The target is the cytotoxic translational repressor of a toxin-antitoxin stability system from Pseudomonadota.

Target sequence: MSYELEFSKTALKKFDKLNPQIAEQFIRKLEAILDNPKIPKNKLRGSVDLYKIKLKSAGYRLLYQVKDDVVGKHPLNAIAKF

Starting minibinder: MSEDRIDLRDLSDDDVVWIRPRGEARRRAGRAARVVIYRRDGEYYVALIRPDGRVAFVMRVPPSQLYAALRLLLRLLR

Co-folded model of the target and the binder:
């Protein structure tokens, strides 16, 4: 399965408000996992499709959601809290 | 912040980065334009997808320029 990253206008605005160095680090991490985003150590406990990326030194987290089925239910969406 | 302190009730589809099957954004009618990043044949691409799902344009972008490309496209969405 090949994947793509999707950004809404609102998500882009939130990325634009971050310190540029932090935002760029998140973008680099996202591009690095794009071919295989289901990384067990990143998975949120008790979640179906939610994962996190952490920047240890900065205390920031990015949440992402991996969807394999477009037609199915969308009960939870991936969330980045800054 | 811990995983247990993240409040999912405050979250919406517009708060996040999605990782979806490639091409999904083009098959989905949306309420607004969106930007996708994907990799194909070892190259990265950034595409602007109109609300109706049609591709407005696609550009090939080196990985080091992905953040700059996203910022440029945000200006075009205004």
């Amino acid at each position: 399965m090949s994947y793509e990253l999707e950004f809404s206008k609102t998500a882009l605005k939130k990325f634009d408000k971050l310190n540029p160095q932090i935002a760029e680090q998140f973008i680099r991490k996202l591009e690095a996992i794009l071919d295989n985003p289901k990384i067990p150590k990143n998975k949120l406990r008790g979640s179906v499709d939610l994962y996190k990326i952490k920047l240890k030194s900065a205390g920031y987290r990015l949440l992402y959601q991996v969807k394999d089925d477009v037609v199915g239910k969308h009960p939870l969406n991936a969330i980045a809290k800054f | 912040m811990s995983e247990d302190r993240i409040d999912l009730r405050d979250l919406s589809d517009d708060d996040v980065v999605w990782i979806r099957p490639r091409g999904e954004a083009r098959r989905r009618a949306g309420r607004a334009a969106r930007v996708v990043i994907y990799r194909r044949d070892g190259e990265y691409y950034v595409a602007l997808i109109r609300p109706d799902g049609r591709v407005a344009f696609v550009m090939r972008v080196p990985p080091s320029q992905l953040y700059a490309a996203l910022r440029l496209l945000l200006r075009l969405l205004r």

Nothing here rests on measurement; every structure and every outcome is a prediction.

With the edit E3→D, the binder is predicted to form its complex about as readily as before. This loop residue only grazes target R61, whether it is glutamate or the shorter aspartate. The charge is preserved and there is little contact to lose, which probably explains the indifference. The starting design remains the current lead.

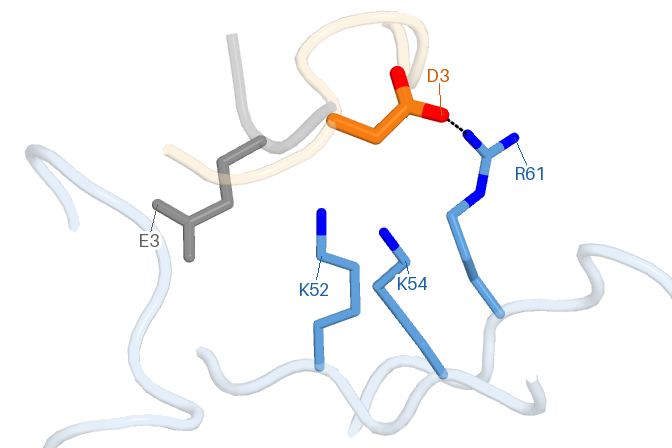
E3→D near target K52, K54 and R61, with the old binder laid onto the new pose, the old side chain in gray, the new one in orange and target residues in blue. Here and below, any dashes link polar atoms that lie close in one sampled model; a bond that most other predictions lack is treated as absent in the text.

Per the model, R20→Y together with V36→R probably lowers affinity. In the current lead, R20 on the first strand pairs its backbone with target E4 and forms a salt bridge with target E6, while V36 on the second strand rests against both glutamates. The variant has no reliable pose, so its new contacts cannot be read. Moving the positive charge to the other strand apparently does not serve this acidic patch, though either edit could be responsible. Neither is kept.

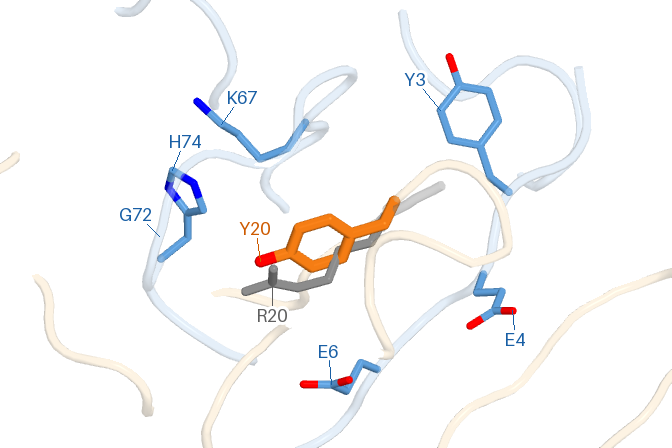
R20→Y with target Y3, E4, E6 and K67.

If D15→I with P21→W is tested, it should come out behind the current lead. Binder loop residue 15 trades its salt bridge to target K14 for packing against target K14, F15, L18 and L62, plus a backbone hydrogen bond to L63. On the first strand, P21 lies against target M1, K67 and D68, whereas the tryptophan covers M1, S2 and Y3 and pairs its backbone with K67. Meanwhile binder G23 loses its hydrogen bond to target E4, and binder D14 and V17 lose some packing. The added hydrophobic contact may not repay the lost polar interactions, and both edits are dropped.

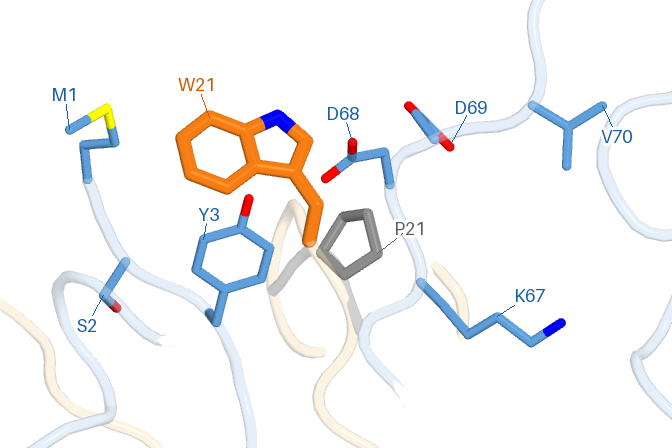
P21→W among target M1, S2, Y3, K67 and D68.

Grafting Y38→F onto the current lead leaves its predicted grip essentially unchanged. Either ring at this second-strand position leans on target E4, so the hydroxyl seems dispensable. A new contact between binder V16 and target N77 brings no evident advantage, and the tyrosine stays.

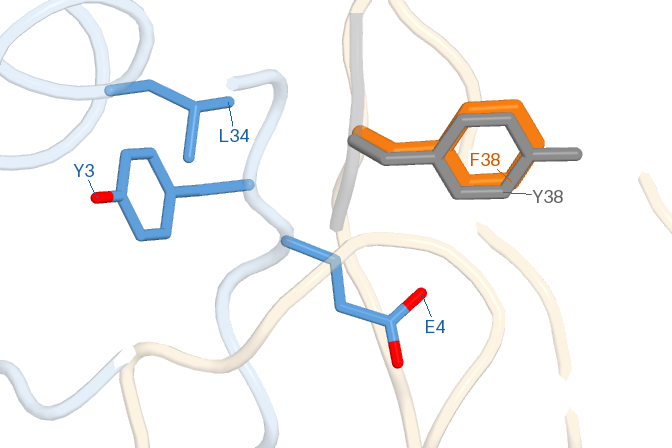
Y38→F beside target Y3, E4 and L34.

What Y44→I and L70→I do together, basically, is reduce predicted binding. Y44, on the binder's third strand, both touches and hydrogen-bonds to target E31; isoleucine keeps only the touch. On the helix, L70 sits among target F7, L12 and I27, but its isomer reaches only I27. Isoleucine branches closer to the backbone, which may fit this hydrophobic patch less well. Binder R39 picks up interactions with target E31, including a salt bridge, apparently without making up the difference. The pair is discarded, with no way to divide the blame.

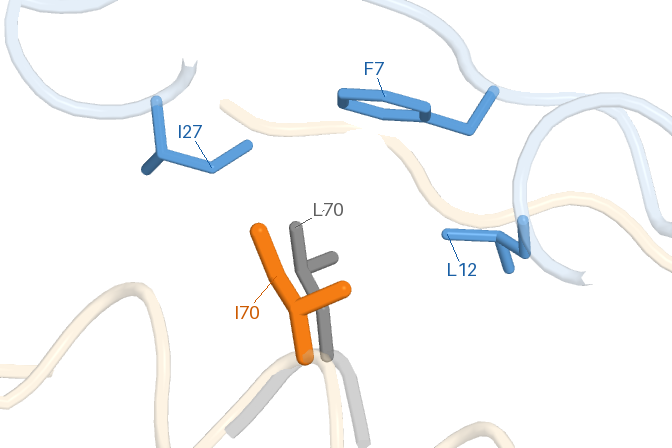
L70→I facing target F7, L12 and I27.

If the binder undergoes V16→L, R20→F and Y38→H, its complex is expected to form far less readily. Beforehand, loop residue V16 merely brushes target A80, R20 holds target E4 and E6, and Y38 lies against E4. Afterwards the binder cannot be placed with confidence. This is another setback involving an aromatic at position 20, which suggests the arginine matters, although the accompanying edits prevent a firm conclusion. The current lead stands.

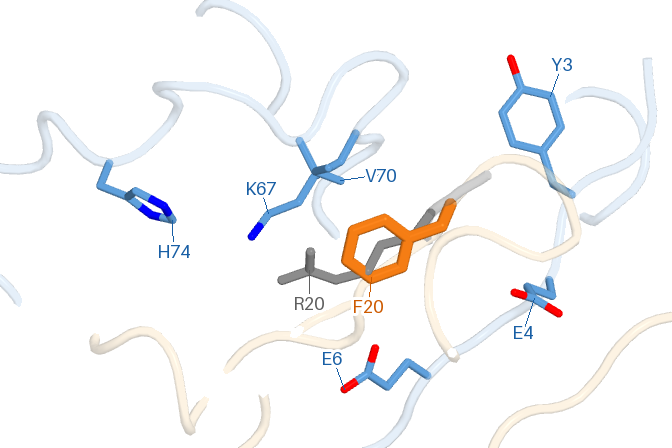
R20→F with target Y3, E4, E6, K67 and V70.

The model suggests that L11→M with V35→P lowers affinity. Binder L11 is a loop residue touching target K81, while V35 on the second strand contacts target L12 and pairs its backbone with target F7. No trustworthy pose emerges for the variant. Proline lacks an amide hydrogen and fits poorly within a paired strand, so disrupted pairing is a plausible cause, though the methionine cannot be cleared. Neither edit goes forward.

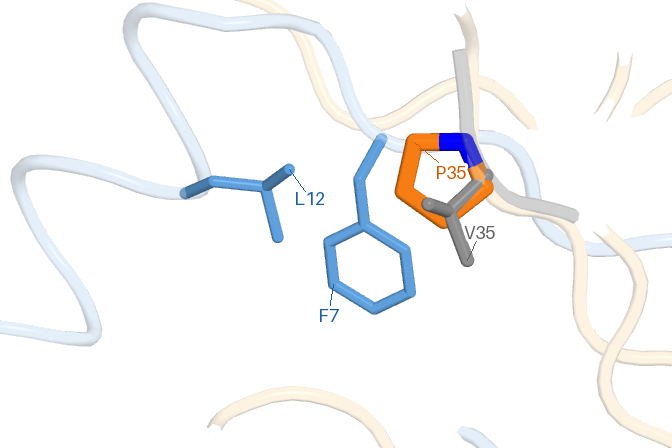
V35→P next to target F7 and L12.

Put to the test, L77→E should come out roughly level with the current lead. This helix leucine lies against target K9 and hydrogen-bonds to it through the backbone. Glutamate retains the packing and has a salt bridge in place of that bond, while binder V17 loses touch with target F15. Exposed salt bridges often gain little over interactions with water, which may be why the exchange is even. The leucine is retained.

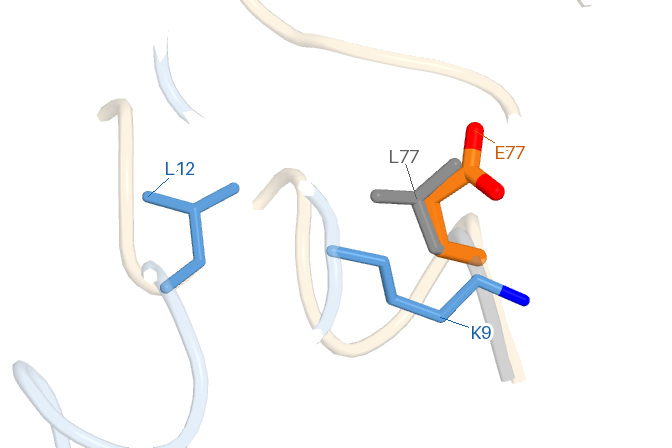
L77→E beside target K9 and L12.

Putting D10→E into the current lead leaves its modelled hold on the target much the same. Neither acid makes a lasting target contact from this loop position, so the extra methylene presumably has nothing to act on. The edit is not adopted.

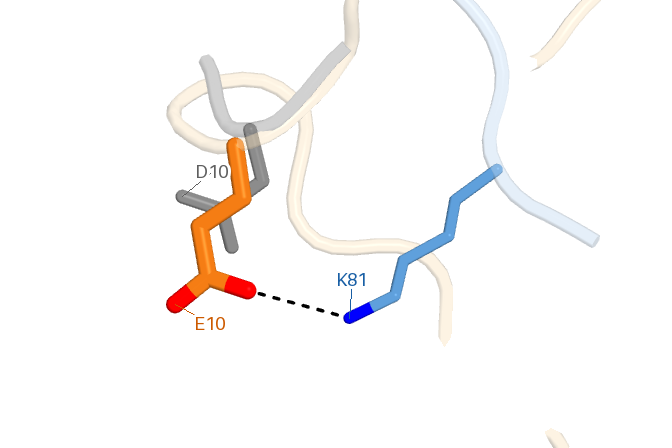
D10→E shown with target K81.

The net effect of D15→E with E24→A is to reduce computed binding. Both are binder loop positions. E15 keeps the salt bridge to target K14, packs against that lysine and adds a backbone bond to target A78. Alanine at 24 removes a charge uncomfortably close to target E6, but also gives up contact with target V70. The costs may lie nearby: binder A25 loses its hydrogen bond to target E4, binder R22 stops packing against target S2, and binder R20 approaches the like-charged target K67. The pair is set aside.

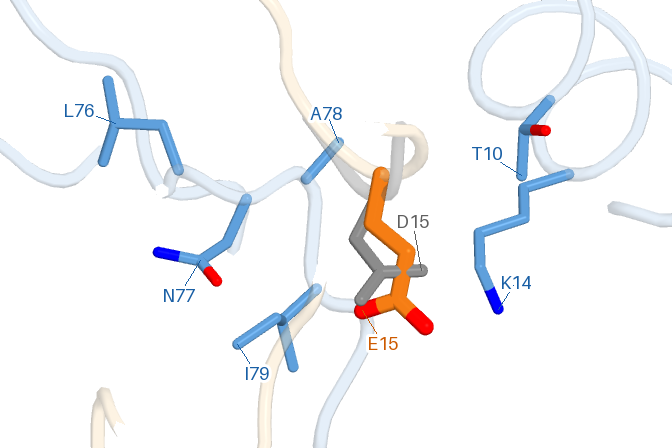
D15→E with target T10, K14, N77 and A78.

With W18→Q, the complex is predicted to form more readily. On the binder's first strand, the tryptophan lies against target E6 and shares a backbone hydrogen bond with it. Glutamine preserves that bond and engages target Q65 through both packing and a hydrogen bond, while binder V17 gains contact with target Y64. A flexible amide seems to suit these polar surroundings better than a bulky indole. As the only edit, it earns the credit, and this variant becomes the current lead.

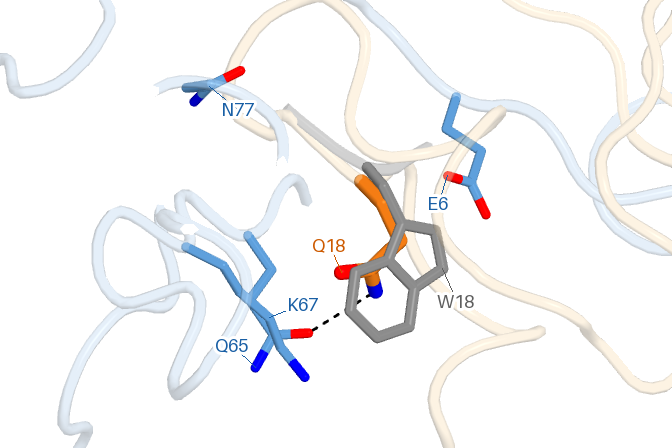
W18→Q among target E6, Q65, K67 and N77.

Per the model, adding R31→P and A32→E probably boosts affinity. Neither loop position has a persistent target contact beforehand, and P31 still has none. E32, however, settles against target S8 and K9, hydrogen-bonding to S8 and T10 and to the backbone of K9 and T10. A target helix begins here, and a carboxylate is well suited to the free amide groups of a helix's first turn. Binder A33 also gains a backbone bond to target K9, and binder V16 meets target Y64 and Q65. Proline may help by stiffening the loop, but its share is unknown. Both edits join Q18 in the current lead.

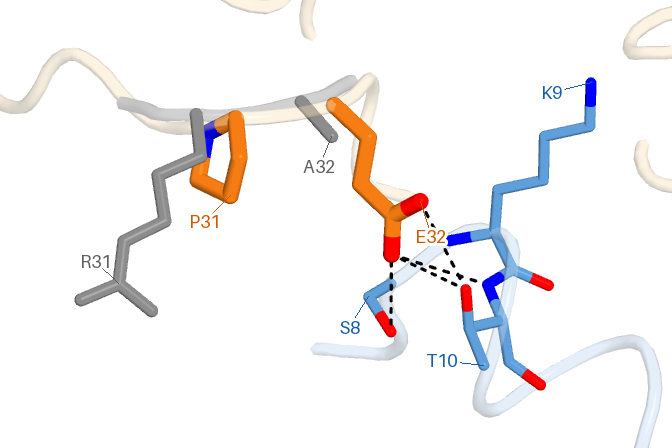
R31→P and A32→E beside target S8, K9 and T10.

A variant carrying R22→H and E32→V should fall behind the current lead. In its loop, H22 keeps the arginine's backbone pairing and packing with target S2, loses target Y3 and gains a hydrogen bond to target E4. V32 gives up all the glutamate's contacts with target S8, K9 and T10, and the bond from binder A33 to target K9 goes too. That fits a useful helix-capping role for E32, though the histidine may also contribute. Both edits are rejected.

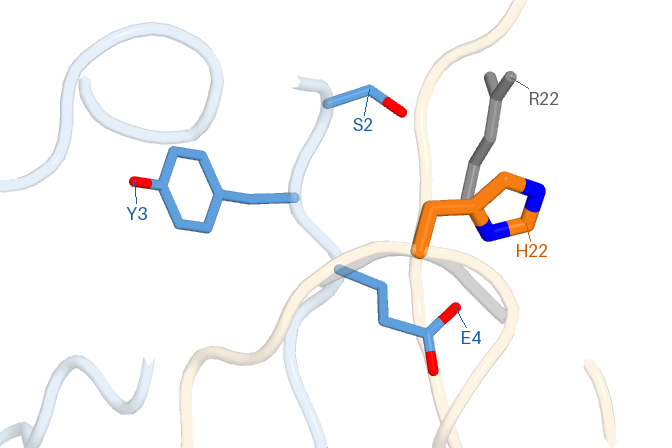
R22→H with target S2, Y3 and E4.

Grafting D15→N, I19→K and I37→V onto the current lead greatly loosens its predicted grip, and the pose shifts. On the first strand, I19 normally nestles among target Y3, L5, P37, Y64 and V66, with backbone bonds to Q65 and K67; lysine retains only the Y3 contact. Burying a charge in that largely hydrophobic site would be expensive. In addition, binder loop residue N15 loses the salt bridge to target K14 and only skims A11, while V37 on the second strand keeps its backbone bond to target L5 but no longer packs against it. Any of these losses could matter, and none of the edits is kept.

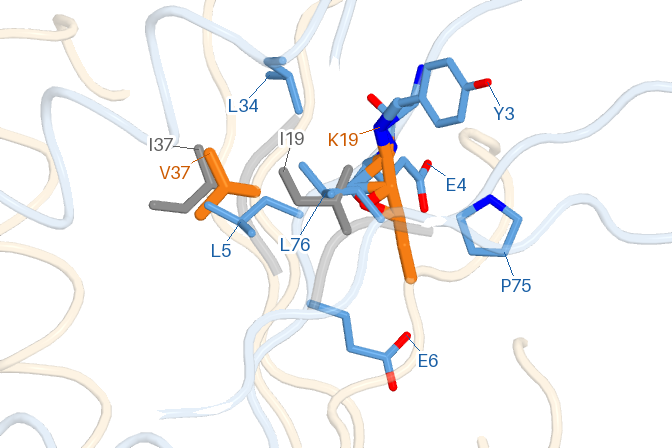
I19→K and I37→V with target Y3, E4, L5, E6 and L34, the old binder laid onto the new pose.

What L8→P, E24→A and L74→F do, taken together, is boost predicted binding. Proline gives up only the loop leucine's glancing contacts with target L44 and L50. A24 removes the like charge near target E6, and its backbone now hydrogen-bonds to target E4. On the helix, F74 meets the same target residues as leucine, L12, K13 and D16, perhaps covering them more fully. Elsewhere, binder R34 gains a salt bridge to target E6, and binder V17 and I37 regain target F15 and F7 respectively, although hydrogen bonds to target S8 are lost. E24→A also appeared in a losing variant, so relieving that repulsion is no guarantee of improvement. All three edits enter the current lead as a group.

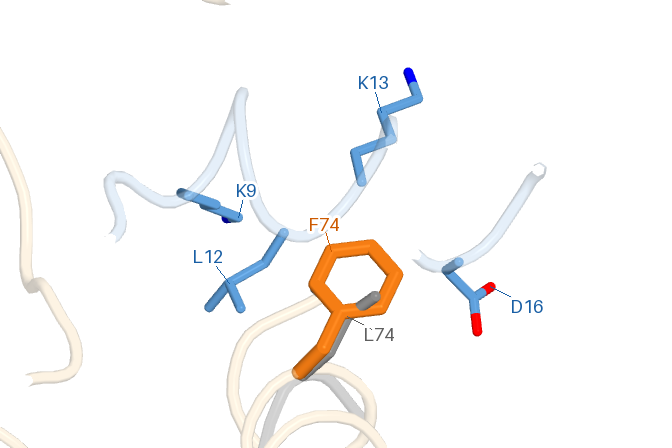
L74→F facing target K9, L12, K13 and D16.

If the binder undergoes I6→K, its complex is expected to form about as readily. The loop isoleucine rests on target L44 and L63, whereas lysine finds no stable partner. That packing appears to be dispensable, though the contacts alone do not say why. The isoleucine stays.

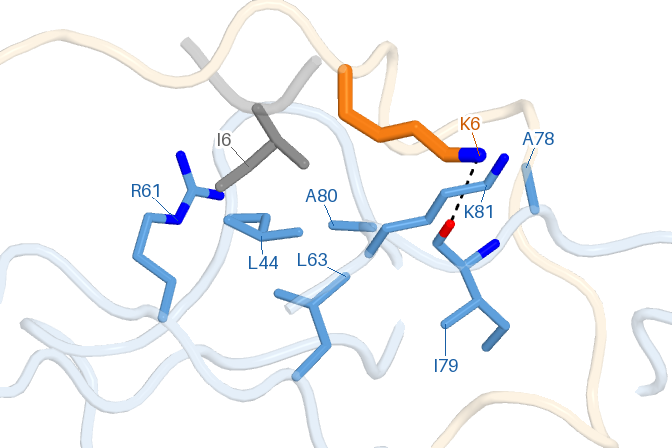
I6→K near target L44, R61, L63 and K81.

The best design overall carries L8→P, W18→Q, E24→A, R31→P, A32→E and L74→F. It is predicted to bind far better than the starting design, and its interface is modelled with confidence.

Final minibinder: MSEDRIDPRDLSDDDVVQIRPRGAARRRAGPEARVVIYRRDGEYYVALIRPDGRVAFVMRVPPSQLYAALRLLFRLLR

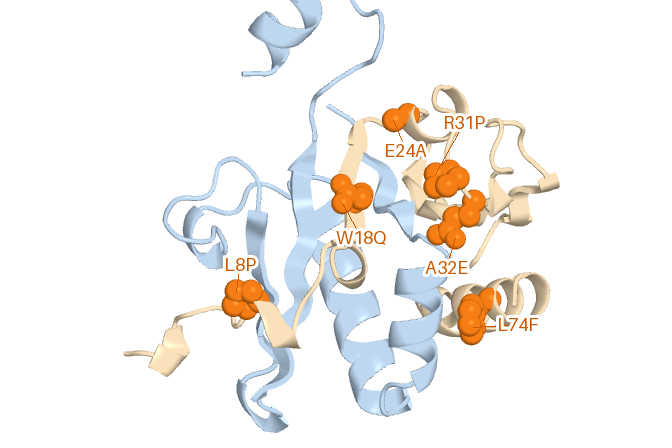
The whole final complex, with the target in pale blue, the binder in pale orange and the side chains that differ from the start as orange spheres.

The predictions favor a binder that pairs with the target's strands. Binder residues 17 to 22 make backbone bonds with target S2, E4 and E6 and with L63, Q65 and K67, while binder V35 and I37 pair with target F7 and L5. Hydrophobic side chains at binder 17, 19, 35 and 37 supply the accompanying packing. The binder helix adds an aromatic Y67, a leucine at 70 that reaches target F7, L12 and I27, and a large hydrophobic residue at 74.

Around that core, the predictions favor matched polar groups. The clearest case is glutamine at binder 18, facing target Q65. Support from combined edits is less direct, but points to a carboxylate at 32 for the helix starting at target K9, an aspartate at 15 for target K14 and a hydrogen-bonding tyrosine at 44 for target E31. Target E6 is met by binder arginines 20, 28 and 34, with a neutral residue at 24. Conservative edits at binder 3, 10 and 38 make little predicted difference, as do the charges tried at 6 and 77. The changes to avoid, each seen only in combination with others, are a charge at 19, an aromatic at 20, a proline at 35, and side chains that give up the polar contacts at 15, 32 or 44 or the packing at 37 or 70.